Scientist: The binder covers a surface of helix, strands and loops on its target, a putative Se/S carrier protein-like domain-containing protein from Tissierella.

The target is: MNKEVYGVATYKSTHHTIQAEGVFKEKGINFRTIPTPREITVSCGLAIIFPIDDLPKVEEIIDSNEINIDSIYKYTKNGSNNKAEKLR

The starting minibinder is: GLSFDEMIEIFEEYAKRGKNKRLAEMGIKYGREYYEEREEYDEDIVRRAFYNILRELEEAENQ

Modelled complex:
């Protein structure tokens, strides 16, 4: 089984998640909108997953106030053993 | 609880007659995608996403 590491951005509402999709598309970030992973317990039902290597670019977007995120997690998928580590 | 078809029908009614068509349409879009990909996503997580979107939609419709 291969370990996969992603960034997951969470939002307080679906409306904020949809707004962030537009910004991620504009910035050319390869992302998917997913059901919030089970390991993340405080969030709306949708989150955005993206390659961990794009984390610096996502952080720039957050710092410029272009999106309204709740939290960012480092999400590790290792077969059936997934975990989320809150980054901010 | 509601079946998948019943949840989609609720969102479709809001998309047709509600004030917040964009949110209702996103509920339809993601609900169908996640249910079709339910081998990748647990059904209860998909249902949670549906109910969260529906709650937001109902709250927005009442404002």
């Amino acid at each position: 089984m291969n370990k996969e590491v992603y960034g997951v951005a969470t939002y307080k509402s679906t409306h904020h998640t949809i707004q962030a999709e537009g910004v991620f598309k504009e910035k050319g970030i390869n992302f998917r909108t997913i059901p919030t992973p089970r390991e993340i317990t405080v969030s709306c039902g949708l989150a955005i997953i993206f390659p961990i290597d794009d984390l610096p670019k996502v952080e720039e977007i957050i710092d410029s106030n272009e999106i309204n995120i709740d939290s960012i997690y480092k999400y590790t998928k290792n077969g059936s053993n997934n975990k989320a580590e809150k980054l901010r | 609880g509601l079946s998948f078809d019943e949840m989609i029908e609720i969102f479709e009614e809001y998309a047709k007659r509600g004030k917040n068509k964009r949110l209702a349409e996103m509920g339809i879009k993601y609900g169908r995608e996640y249910y079709e990909e339910r081998e990748e996503y647990d059904e209860d997580i998909v249902r949670r996403a549906f109910y969260n979107i529906l709650r937001e939609l109902e709250e927005a419709e009442n404002q």

Colleague: The structures and binding effects are all computed, so experiments might show something different.

Scientist: Binder E56, in helix 3, lies against target S13 and T14 and hydrogen-bonds to T14. What does E56D do?

Colleague: Predicted binding is about the same, so the starting design remains the running best. Aspartate loses S13 but keeps the T14 hydrogen bonds, which may suffice here.

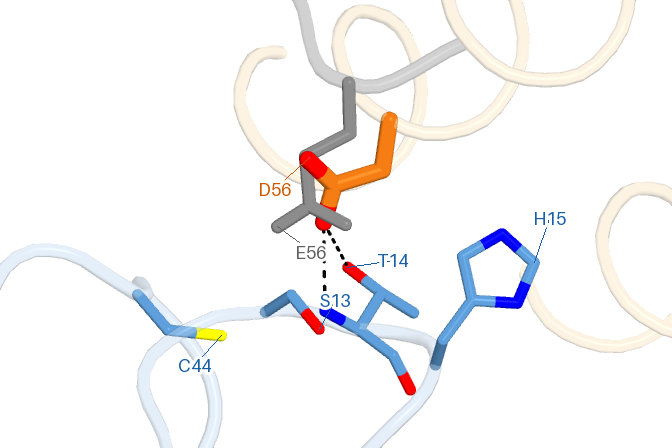
E56D beside target S13, T14, H15 and C44, with the old side chain gray, the new orange and target residues blue. Throughout, dashed lines are the polar contacts of just the one model drawn; the text counts only contacts that most of the models share.

Scientist: What about N20D, at a binder loop position with no steady target contact?

Colleague: The modelled interaction gets stronger, and this design becomes the running best. D20 hydrogen-bonds to target H15, probably because a carboxylate is a good acceptor. Binder E56 also gains a bond to that histidine's backbone.

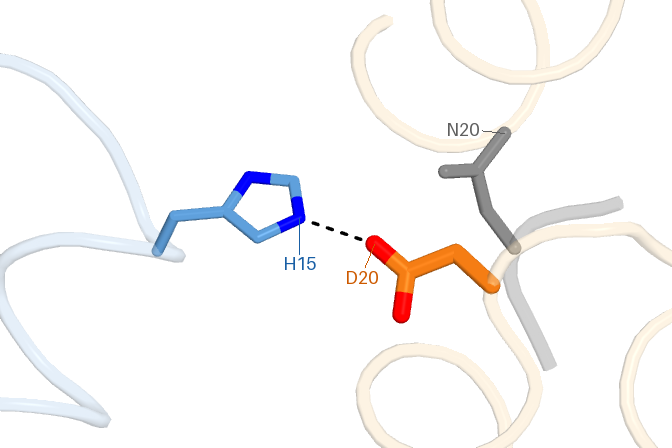
N20D beside target H15.

Scientist: Binder E37, in helix 2, salt-bridges target R32, while E56 now grips target S13, T14 and H15. What if E37L accompanies E56Q?

Colleague: Predicted binding is weaker. Leucine cannot form the salt bridge, and glutamine holds only T14. Either loss could contribute.

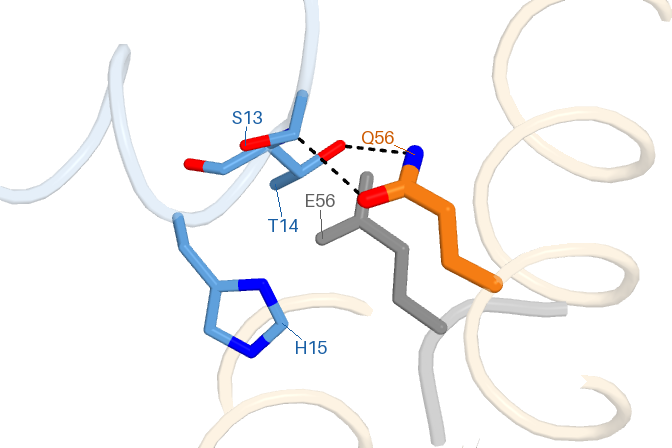
E56Q beside target S13, T14 and H15.

Scientist: And E56Q alone, starting from those same contacts?

Colleague: It is predicted to be harmful. Glutamine keeps its bonds to target T14 but loses S13 and H15. This looks like the start of a helix, where exposed backbone NH groups generally favor a negative charge.

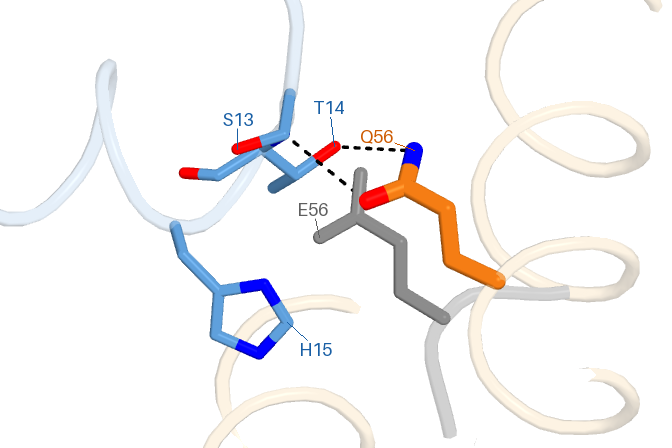
E56Q with target S13, T14 and H15.

Scientist: How does E56D fare now that D20 is present and E56 reaches target H15?

Colleague: The modelled interaction gets weaker. Aspartate bonds only to target T14. The shorter side chain probably matters now because there are H15 bonds to lose.

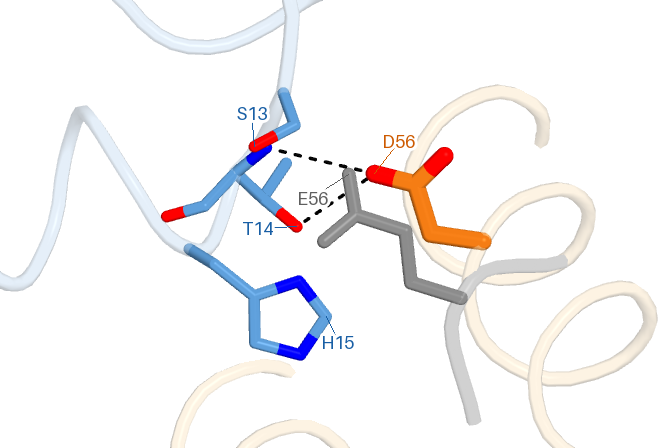
E56D beside target S13, T14 and H15.

Scientist: Binder M26, in helix 2, rests on target I18. Suppose M26K joins E56Q at the S13 to H15 patch?

Colleague: Predicted binding is much weaker. The binder sits differently, and neither new residue keeps a steady contact. A charge facing hydrophobic I18 may compound the glutamate's loss.

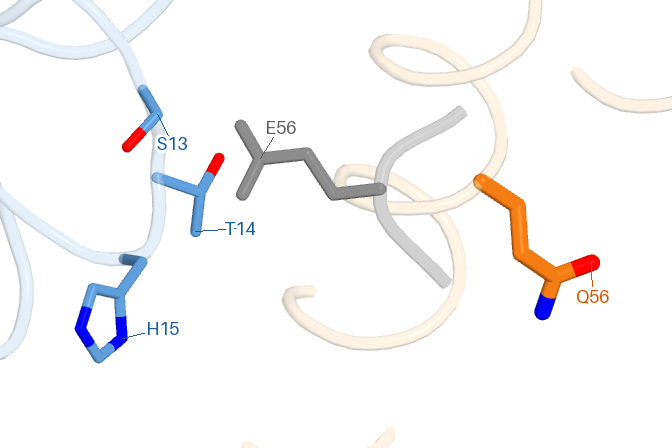
E56Q near target S13, T14 and H15.

Scientist: Binder loop residue Y41 hydrogen-bonds to target R32 and lies on I34 and P35. What happens with Y41R?

Colleague: The mutation is predicted to be harmful. Those contacts give way to a backbone hydrogen bond with target R38. Arginine probably replaces the ring's packing poorly.

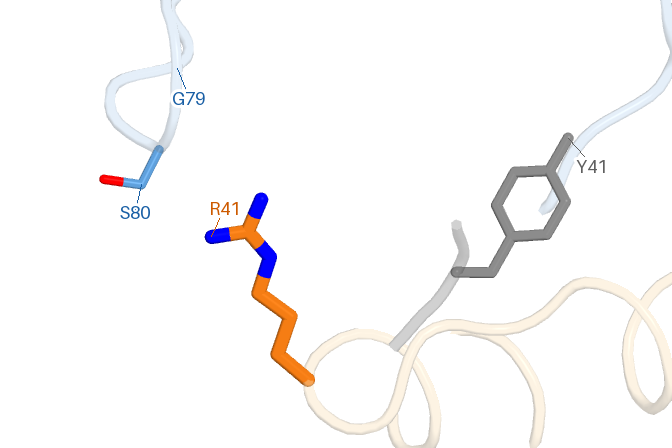
Y41R with target G79 and S80, the old binder laid onto the new pose.

Scientist: Next to it, binder D42 touches and salt-bridges target R38. What about D42N?

Colleague: The modelled interaction gets far weaker, and the binder cannot be placed reliably. Asparagine is similar in size but neutral, suggesting that the charge matters.

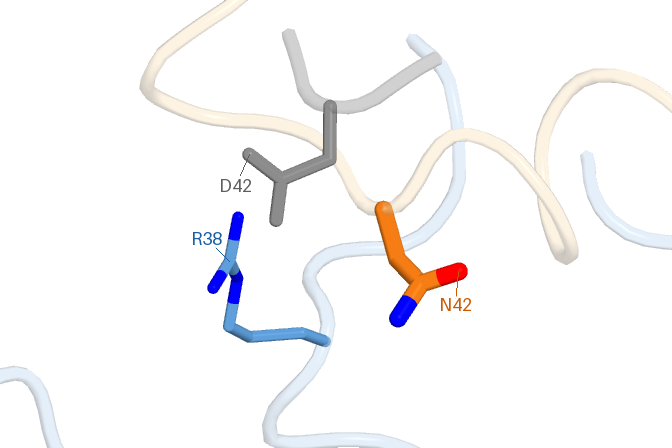
D42N beside target R38.

Scientist: Binder D44, in helix 3, also salt-bridges target R38. How does D44E compare?

Colleague: It is predicted to be harmless, though it is not carried forward. Glutamate makes no lasting target contact, so this bridge appears dispensable.

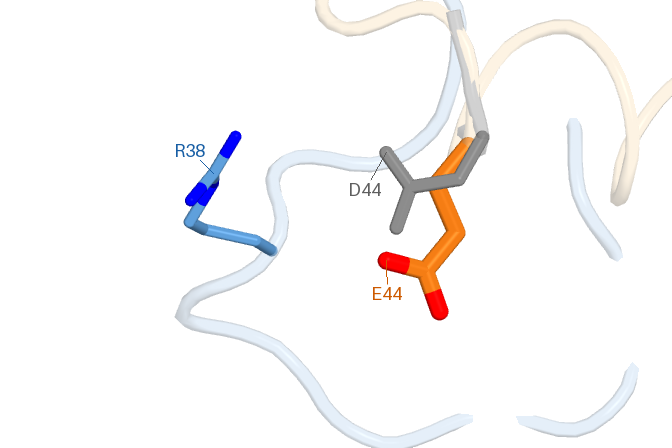
D44E beside target R38.

Scientist: What does E56N do to the position holding target S13, T14 and H15?

Colleague: Predicted binding is much weaker, with no dependable binding arrangement. Asparagine is both shorter and neutral, plausibly combining the drawbacks of aspartate and glutamine.

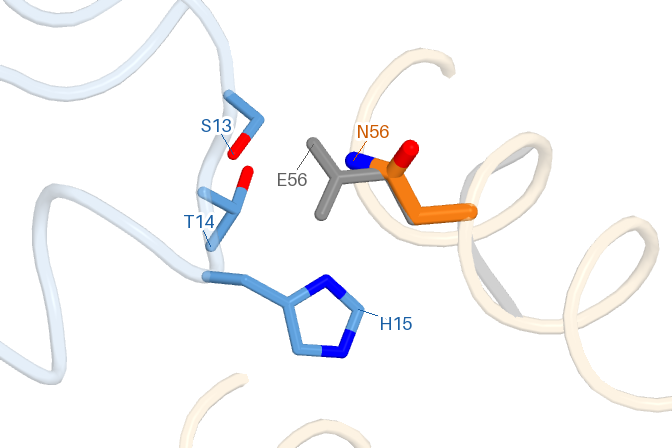
E56N with target S13, T14 and H15, the variant laid onto the earlier design's pose.

Scientist: Binder Y30, in helix 2, hydrogen-bonds to target E21 and T33 and touches L46. What about Y30S, with E56Y at the S13 to H15 patch?

Colleague: Together they are predicted to be very harmful, and the binder's placement becomes uncertain. Serine removes a packing ring while tyrosine replaces a carboxylate with bulk, but their effects cannot be separated.

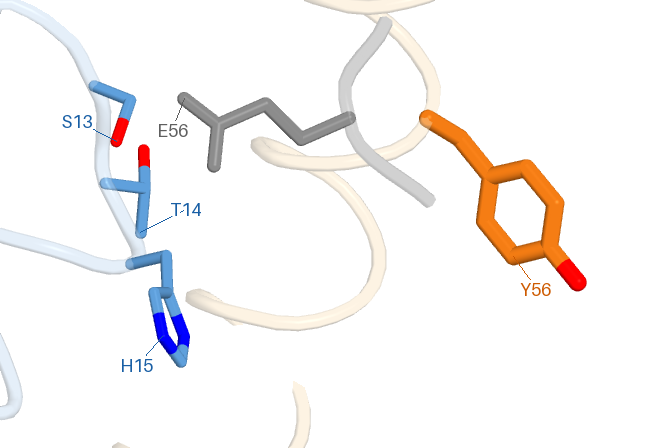
E56Y beside target S13, T14 and H15.

Scientist: Binder L23, in helix 2, touches target T14, as E56 does. What follows from L23M with E56K?

Colleague: The modelled interaction gets much weaker, and no convincing complex emerges. Reversing the charge at binder position 56 is a plausible cause, although methionine may contribute.

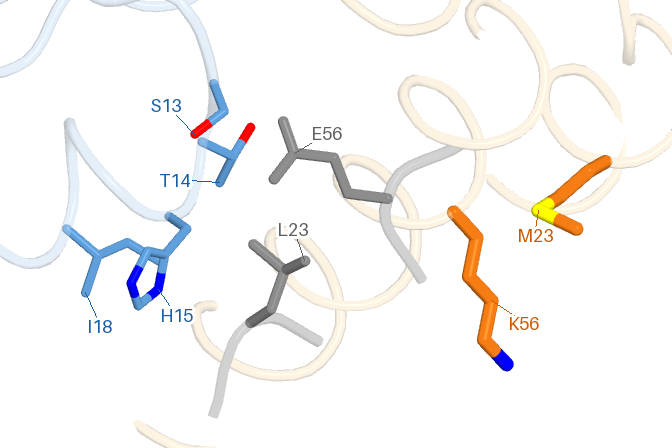
E56K and L23M beside target S13, T14, H15 and I18.

Scientist: And D20Q, where the binder's aspartate hydrogen-bonds to target H15?

Colleague: Predicted binding is far weaker, without a trustworthy pose. Both amides tried here trail aspartate, which suggests a preference for negative charge.

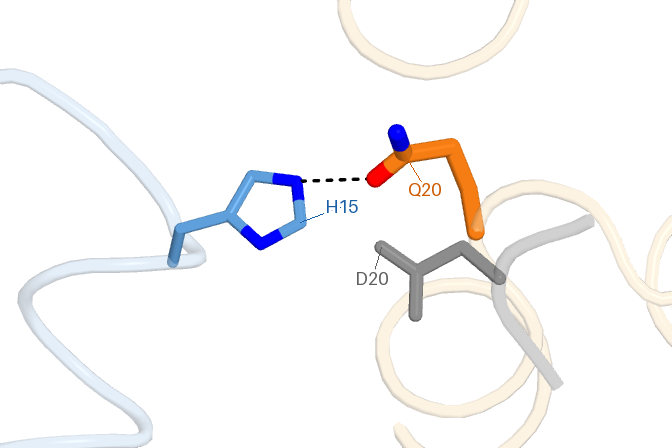
D20Q beside target H15.

Scientist: In binder helix 3, I45 rests against target P35 and R38, while V46 only grazes P35. What do I45L and V46W do together?

Colleague: Predicted binding is much stronger, and both join N20D in the running best. L45 keeps only R38, and W46 still just grazes P35. Elsewhere, binder Y30 gains target I18, binder I53 gains target L46, and binder E40 salt-bridges target K77, while binder Y34 loses its hydrogen bonds to the target backbone. The helices may settle more favorably, but the local contacts do not explain the gain, and neither mutation is isolated.

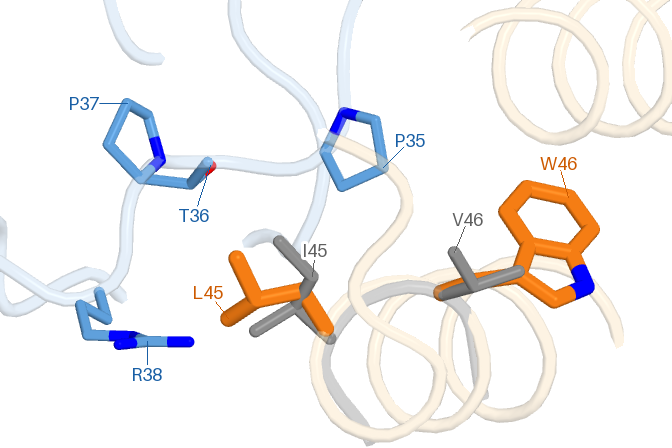
I45L and V46W beside target P35, T36, P37 and R38.

Scientist: Binder M26 and Y30 now share target I18, and Y30 also contacts target E21, T33 and L46. What about M26F with Y30K?

Colleague: That pair is predicted to be very harmful. The binder shifts, and neither position holds a steady contact. Disrupted packing along helix 2 is a likely reason.

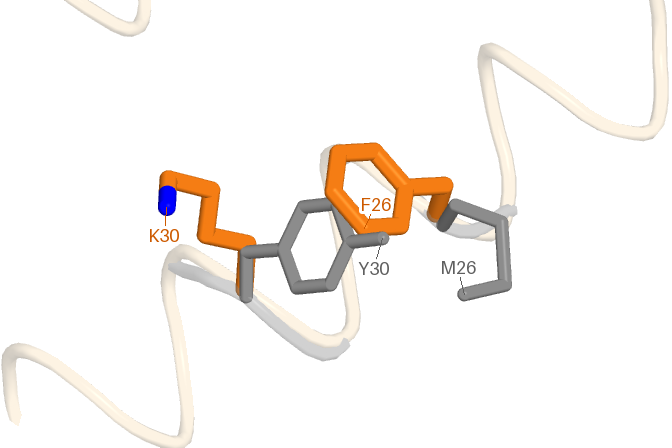
Y30K and M26F, the old binder laid onto the new pose, with no target residue close enough to draw.

Scientist: Suppose M26F, facing target I18, is paired with E56Q, facing target S13 to H15?

Colleague: The modelled interaction gets far weaker. Phenylalanine touches target T14, I18 and L46, while glutamine bonds only to T14. Losing H15 probably hurts again, but may not be the whole cause.

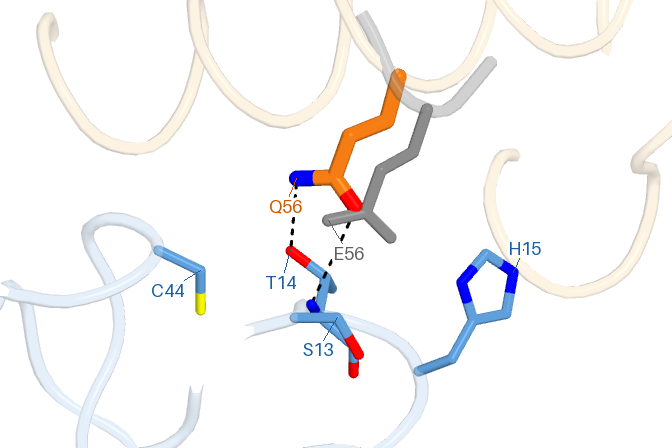
E56Q beside target S13, T14, H15 and C44.

Scientist: And M26F alone, replacing the methionine on target I18?

Colleague: Predicted binding is much weaker even with E56 intact. The ring again reaches target T14, I18 and L46, but binder Y30 loses its packing against I18 and E21, and the bridge to target K77 disappears. The rigid ring may crowd the tyrosine.

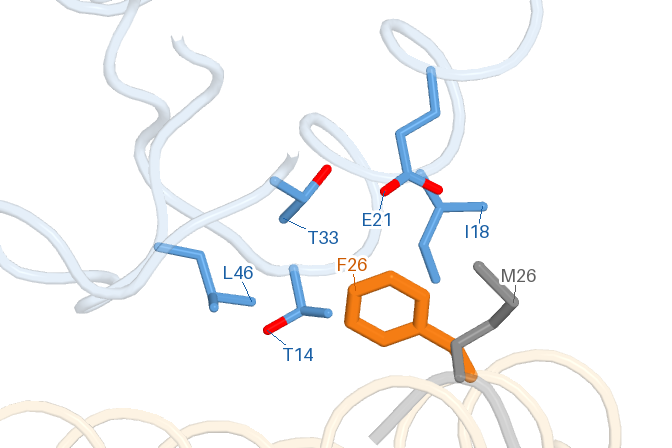
M26F beside target T14, I18, E21, T33 and L46.

Scientist: What about E56I, replacing the glutamate bonded to target T14 and H15?

Colleague: It is predicted to be very harmful. Isoleucine only brushes those residues, presumably because its side chain cannot accept hydrogen bonds.

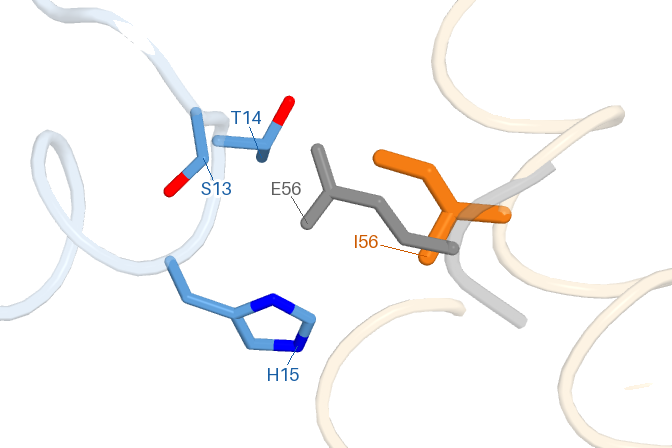
E56I beside target S13, T14 and H15.

Scientist: Which design is best overall?

Colleague: The one carrying N20D, I45L and V46W, with a confidently modelled interface and much stronger predicted binding than the start.

Its sequence is: GLSFDEMIEIFEEYAKRGKDKRLAEMGIKYGREYYEEREEYDEDLWRRAFYNILRELEEAENQ

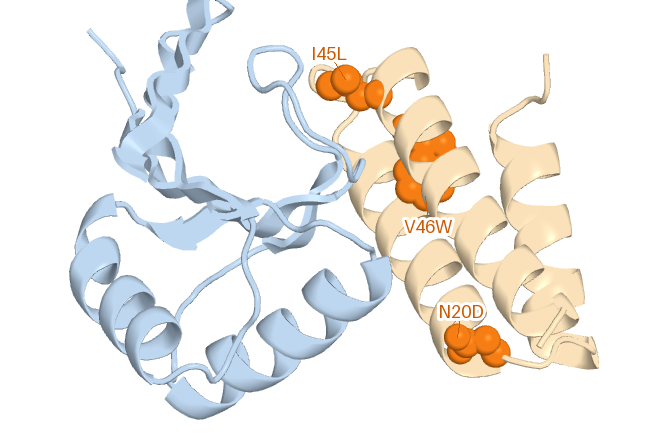
The final complex, with the target pale blue, the binder pale orange and side chains differing from the start as orange spheres.

Scientist: So what does this target want from a binder?

Colleague: The predictions favor well-placed carboxylates: binder E56 at target S13 to H15, binder D20 at target H15, and binder D42 at target R38. The bridge from binder D44 seems optional.

Between these anchors, they favor flexible, hydrophobic M26 and aromatic Y30 on the binder, covering the patch around target I18 and L46, although Y30 is never mutated alone. Near target P35 and R38, they favor binder L45 and W46 as a pair, and tyrosine over arginine at binder position 41.

They argue against neutralizing the acidic anchors, shortening E56 once it reaches the histidine, or putting phenylalanine at binder position 26, even though that ring touches more of the target.